A nanobody against a phage gp6-like head-tail connector protein

The surface that this nanobody covered was mostly helix, with a loop along one side, and it mixed leucines and aromatic rings with polar and charged side chains, many of them acidic. It belonged to the phage gp6-like head-tail connector protein of Lacticaseibacillus saniviri. Every structure and binding outcome here was computed, and none was measured.

The target sequence was: MHITHSGEDEYLQDLLDQAQKAVGEITGDTVEGETLPPEFQELIFERARYAYNDQLEFFNENFRDALLSRALQNYKPGGDTDE

The starting nanobody, 120 residues long, was: QVQLQESGGGLVQPGGSLRLSCAASGSDFRTLIMGWYRQTPGNQRELVATIWMNGLLNYADSLKGRFTISRENAENTVYLQMNSLKPEDTAIYYCKYYIFDRRLGPAEYWGQGTQVTVSS

Residues were numbered sequentially along each chain, not by an antibody scheme. Each trial made one substitution in the incumbent, the best design up to that point.

1. We began with R102->K in the binder's CDR3, where the arginine formed a salt bridge with target E8. Binding-wise, the variant was predicted to be severely impaired, and the starting design stayed. Lysine kept the salt bridge, and binder N58 gained a contact with target T35, so the contacts did not explain the loss.

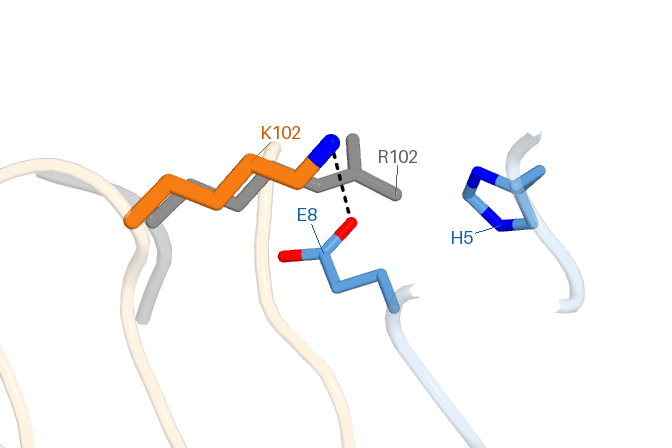
R102->K is shown beside target H5 and E8, with the old side chain gray, the new one orange and target residues blue. Here and below, any dashes link polar atoms that lie close in one sampled model; some don't hold up in repeat predictions, and the text doesn't count them.

2. N58->A shortened a CDR2 asparagine that lay against target L36 and hydrogen-bonded to its backbone and to target Q41. Modelled binding improved, and the variant became the incumbent. Alanine only grazed target T35 and L36, and binder L57 and Y59 lost contacts with that loop. However, binder I33 now met target Q41, while binder W52 reached target L36 and hydrogen-bonded to Q41. The smaller residue may have let these hydrophobic side chains settle closer.

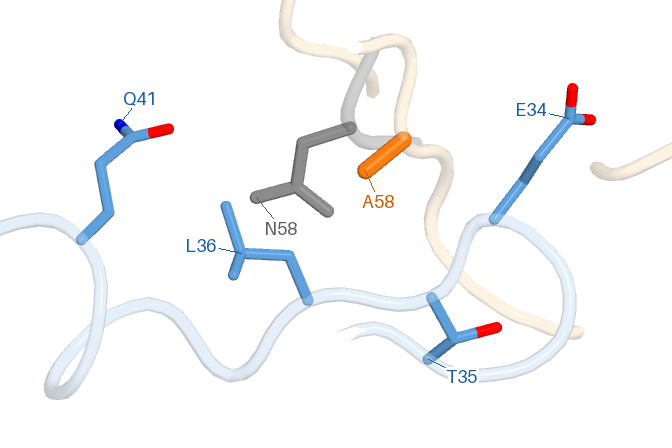
N58->A is shown with target E34, T35, L36 and Q41.

3. I33->V took one carbon from the CDR1 isoleucine that now rested on target Q41. Carrying it, the binder was expected to attach far less firmly, so isoleucine stayed. Valine touched target F45 instead, and binder W52 also shifted from target L36 to F45. The longer side chain perhaps helped hold the neighboring contacts in place.

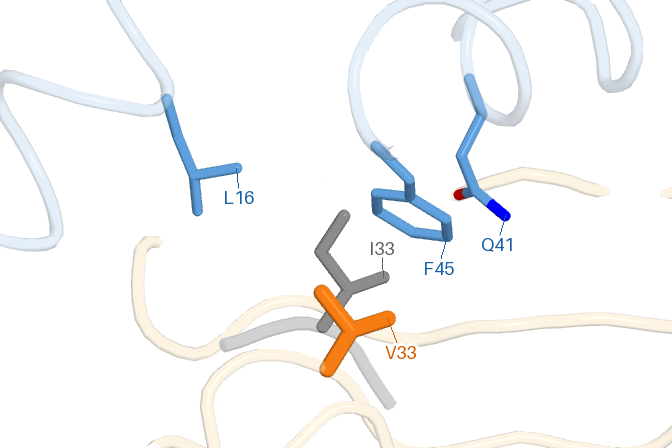
I33->V is shown with target L16, Q41 and F45.

4. P106->F replaced a CDR3 proline that touched target F45, R49 and Y52 and made a backbone hydrogen bond to R49. Relative to the incumbent, the binder was improved in predicted binding, and the substitution was carried forward with N58->A. Phenylalanine lost the hydrogen bond but kept all three partners and added target L12, L15 and A48. Covering more of this hydrophobic patch probably outweighed the lost bond.

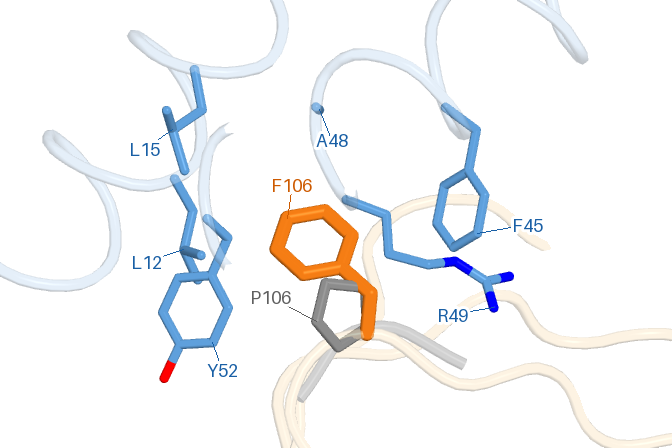
P106->F is shown with target L12, L15, F45, A48, R49 and Y52.

5. R102->K was tried on this new background, where the binder's arginine still paired with target E8. Computed affinity held about steady, and the incumbent stayed. This time lysine only brushed target E8 and Y52. The salt bridge seemed dispensable here, and the contrast with trial 1 suggested that a substitution's effect could depend on the rest of the design.

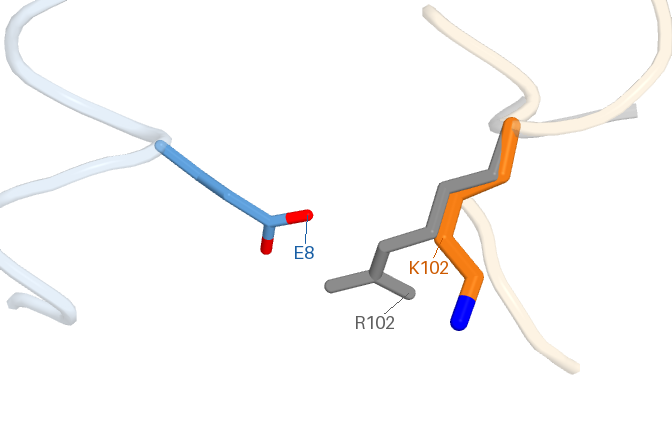
R102->K is shown with target E8.

6. I99->V trimmed a CDR3 residue that had no consistent contact with the target. The prediction classed the mutant as affinity-neutral, and it was not kept. Valine scarcely reached target F45, so this position probably contributed little to the interface.

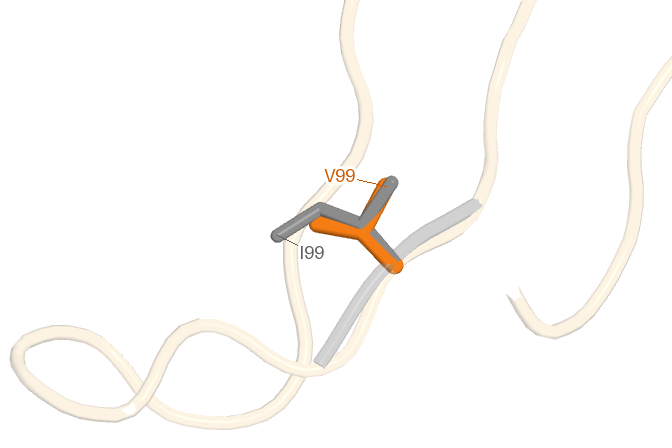
I99->V is shown with no target residue close enough to be drawn.

7. Y98->V removed a CDR3 tyrosine that lay against target E42 and F45 and hydrogen-bonded to E42. In modelled binding, the variant was greatly impaired, and it was dropped. Valine touched only F45, and binder Y37 also lost its hydrogen bond to target E42. Leaving that carboxylate without either tyrosine partner was a likely cost.

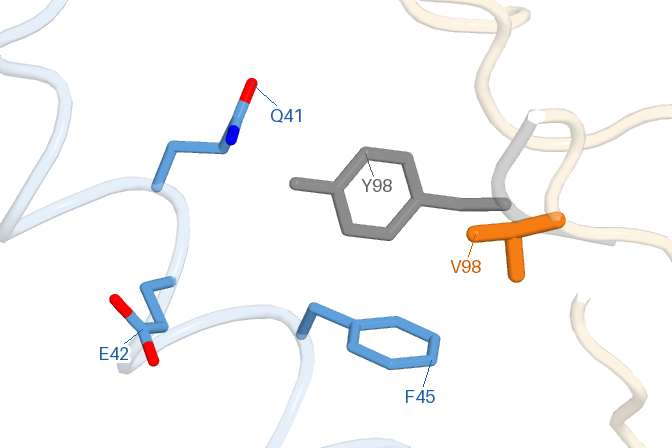
Y98->V is shown with target Q41, E42 and F45.

8. E108->N neutralized a CDR3 glutamate that touched target F45 and formed a salt bridge with target R49, but also sat near the like charge of target E46. Predicted binding remained comparable, and the incumbent stood. Asparagine made only a glancing contact with F45. Losing an attraction and a repulsion together may have left little net change.

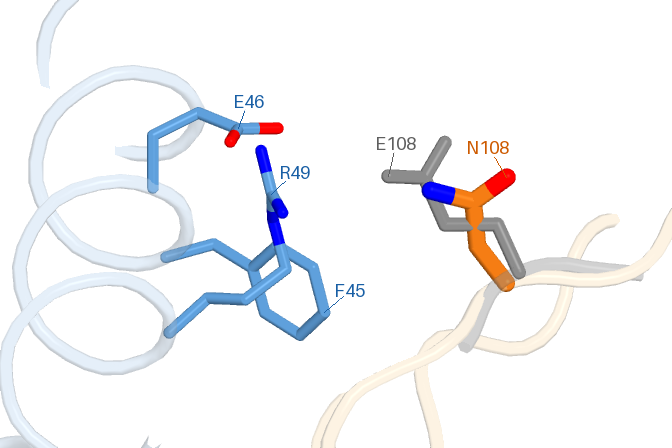
E108->N is shown with target F45, E46 and R49.

9. F100->Y added a hydroxyl to a CDR3 ring that rested on target E8, L12 and Y52. With it, the binder was expected to attach about as firmly, and phenylalanine stayed. Tyrosine kept those contacts and added a hydrogen bond to target Y52. The shared ring apparently mattered more than the extra bond, which would have had to compete with water.

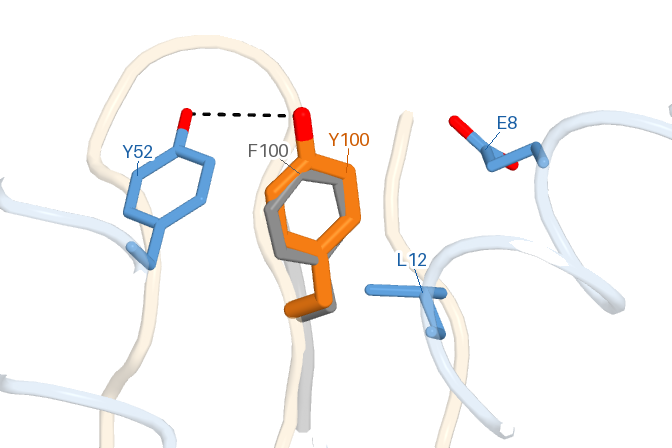
F100->Y is shown with target E8, L12 and Y52.

10. E108->F put an aromatic ring in place of the binder glutamate beside target F45, E46 and R49. Against the incumbent, the binder was essentially unchanged in computed binding, and the substitution was not adopted. The ring only skimmed F45. As with asparagine, the lost charge interactions may have cancelled, and the added bulk found little to cover.

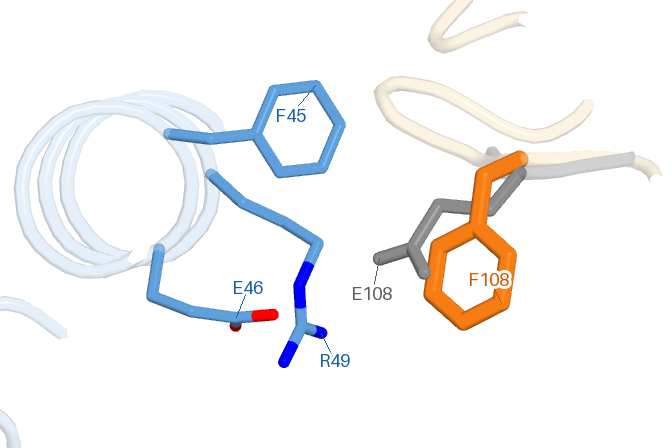
E108->F is shown with target F45, E46 and R49.

11. F106->Y added a hydroxyl to the binder ring that contacted target L12, L15, F45, A48, R49 and Y52. Predicted affinity fell sharply, and phenylalanine stayed. Tyrosine lost L15 and A48 while keeping the others. Those nonpolar side chains offered a hydroxyl no partner, which probably kept the ring from seating as deeply.

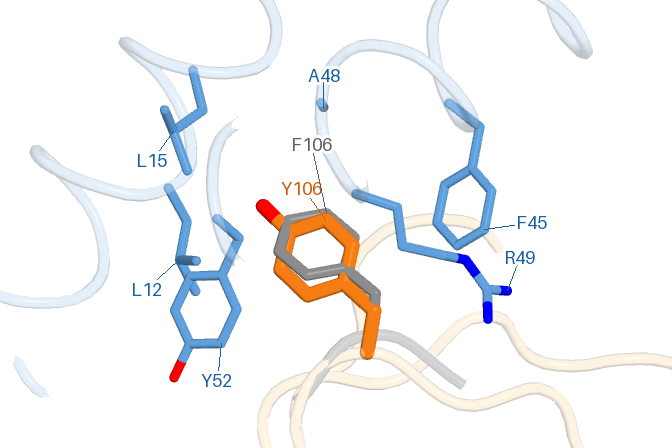
F106->Y is shown with target L12, L15, F45, A48, R49 and Y52.

12. G105->Y gave a side chain to a CDR3 glycine that lay just within reach of target Y52. The mutant was computed to be affinity-reducing and was set aside. Tyrosine did lie against target Y52, so the contacts alone did not explain the decline. The loop may have needed glycine's backbone freedom.

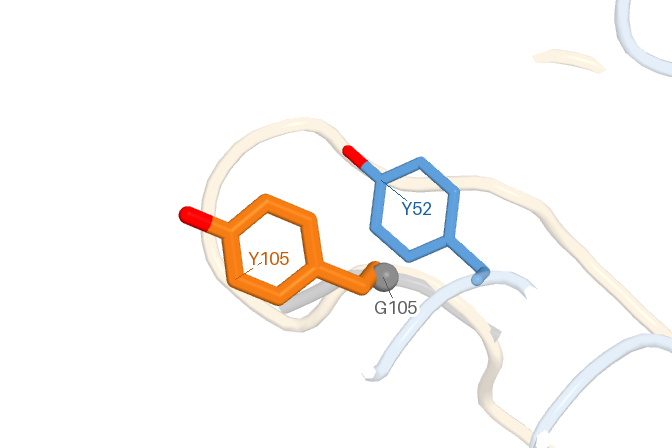
G105->Y is shown with target Y52.

13. F106->H brought a smaller, polar ring to the binder position that covered the patch around target L15 and A48. As for binding, the variant was predicted to be heavily impaired, and it was discarded. Histidine retained only target R49, which suggested that a ring had to be nonpolar to suit this patch.

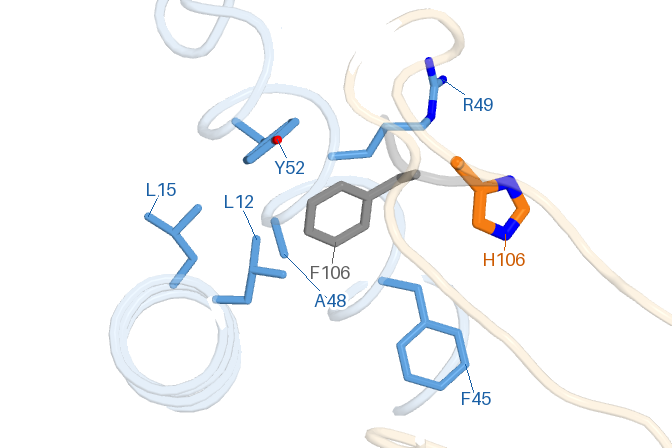
F106->H is shown with target L12, L15, F45, A48, R49 and Y52.

14. F100->L exchanged the binder ring on target E8, L12 and Y52 for a branched aliphatic chain. Modelled binding deteriorated, and the incumbent remained. Leucine kept L12 and Y52 but lost E8, and binder F106 slipped off target L15. A flat ring, as in phenylalanine or tyrosine, probably covered this spot better and may have supported F106.

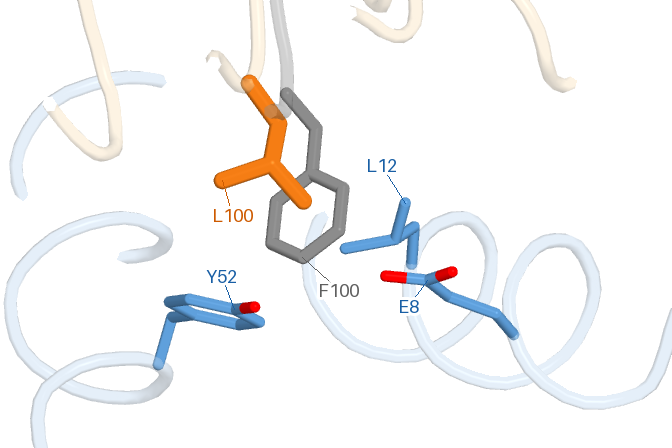
F100->L is shown with target E8, L12 and Y52.

15. F106->V shrank the binder side chain that stretched from target L12 and L15 across to F45, A48, R49 and Y52. Carrying valine, the binder was expected to hold on much less firmly, and the substitution was rejected. Of those partners only F45 remained. Valine was nonpolar but apparently too short to span the patch.

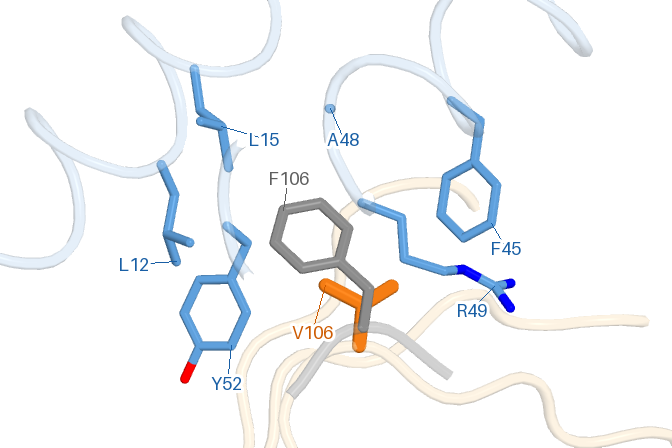
F106->V is shown with target L12, L15, F45, A48, R49 and Y52.

16. W52->Y replaced the CDR2 tryptophan that lay against target L16, L36, Q41 and I44 and hydrogen-bonded to Q41. Compared with the incumbent, the binder was strongly impaired in predicted binding, so tryptophan stayed. Tyrosine still touched Q41 and bonded to its backbone, but lost the hydrophobic partners. Reaching them likely took the broader indole ring.

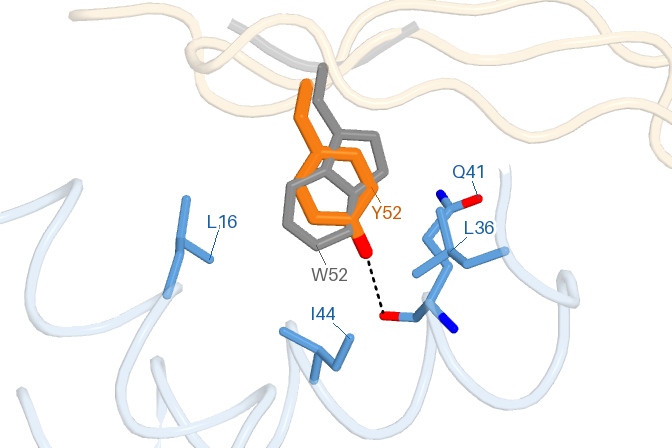
W52->Y is shown with target L16, L36, Q41 and I44.

17. Y98->S put a short hydroxyl-bearing side chain where the binder's tyrosine bonded to target E42 and touched target F45. Computed affinity fell, and tyrosine was retained. Like valine, serine kept only F45, and the bond from binder Y37 to target E42 vanished again. A hydroxyl seemed to need tyrosine's length to reach E42, though the contacts left unclear why serine cost less than valine.

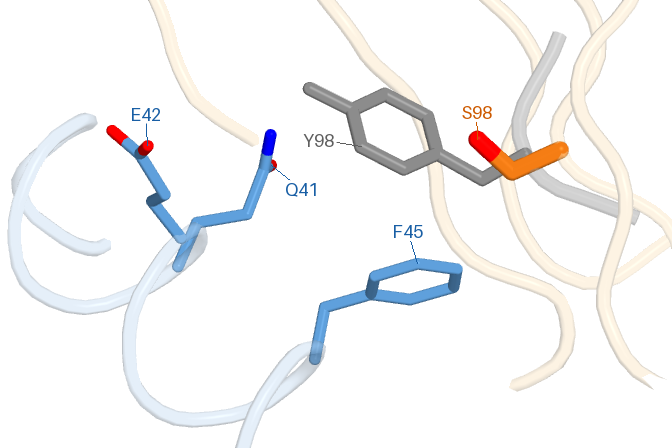
Y98->S is shown with target Q41, E42 and F45.

18. F106->M placed a flexible thioether chain where the binder's ring had covered the patch around target L15 and A48. This mutant came out roughly affinity-neutral in the prediction, and the incumbent stayed. Methionine touched only target F45, A48 and R49. It shared the A48 contact with phenylalanine alone among the residues tried, so nonpolar reach toward that alanine may have mattered more than aromaticity.

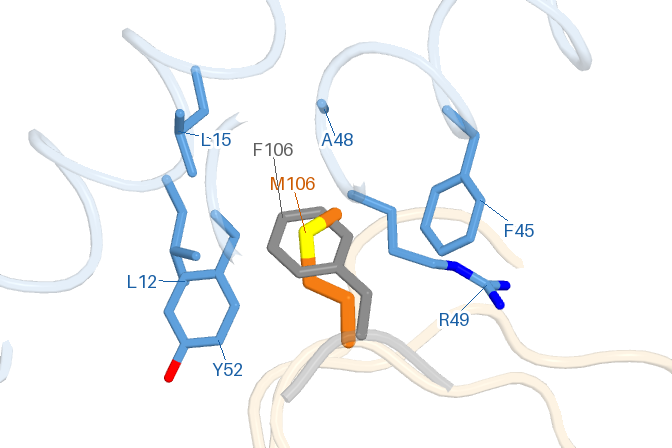
F106->M is shown with target L12, L15, F45, A48, R49 and Y52.

19. F100->D introduced a negative charge in place of the binder ring on target E8, L12 and Y52. In predicted binding, the variant was drastically impaired, and it was not kept. The binder could not be placed reliably on the target, so no new contacts could be read. Lost hydrophobic cover and repulsion from E8 were plausible causes.

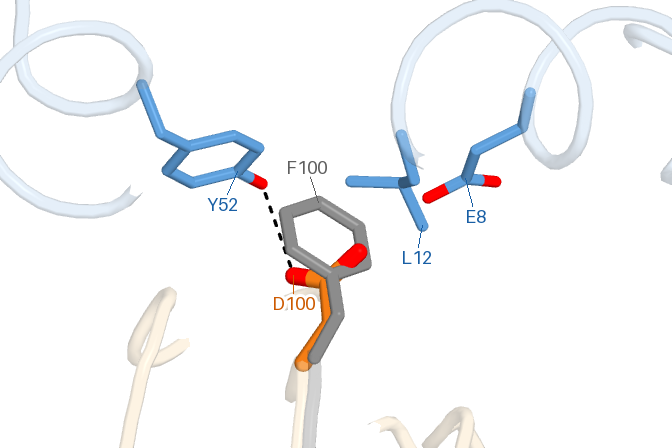
F100->D is shown with target E8, L12 and Y52.

The best design overall carried N58->A + P106->F. It was predicted to bind far better than the starting nanobody, and its interface was modelled with confidence.

Its sequence was: QVQLQESGGGLVQPGGSLRLSCAASGSDFRTLIMGWYRQTPGNQRELVATIWMNGLLAYADSLKGRFTISRENAENTVYLQMNSLKPEDTAIYYCKYYIFDRRLGFAEYWGQGTQVTVSS

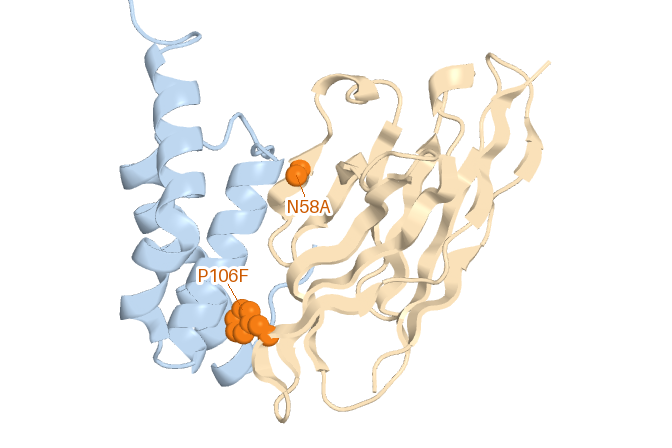
The whole final complex is shown with the target pale blue, the binder pale orange and the substituted side chains, A58 and F106, as orange spheres.

So what did this target want from a binder? The predictions favored a large nonpolar side chain at binder position 106, phenylalanine or about equally methionine, reaching target A48 beside F45 and R49. They favored an aromatic ring at binder position 100, against target E8, L12 and Y52, and tyrosine at binder position 98, bonding to target E42 alongside binder Y37. Around target Q41, they favored the binder's broad W52 and its I33, with a small alanine at 58 that apparently left them room.

Binder positions 99 and 108 tolerated the substitutions tried, while lysine at 102 was tolerated in only one of two backgrounds. The predictions argued against polar or short side chains at 106, leucine and especially aspartate at 100, smaller residues at 33, 52 and 98, and tyrosine in place of G105.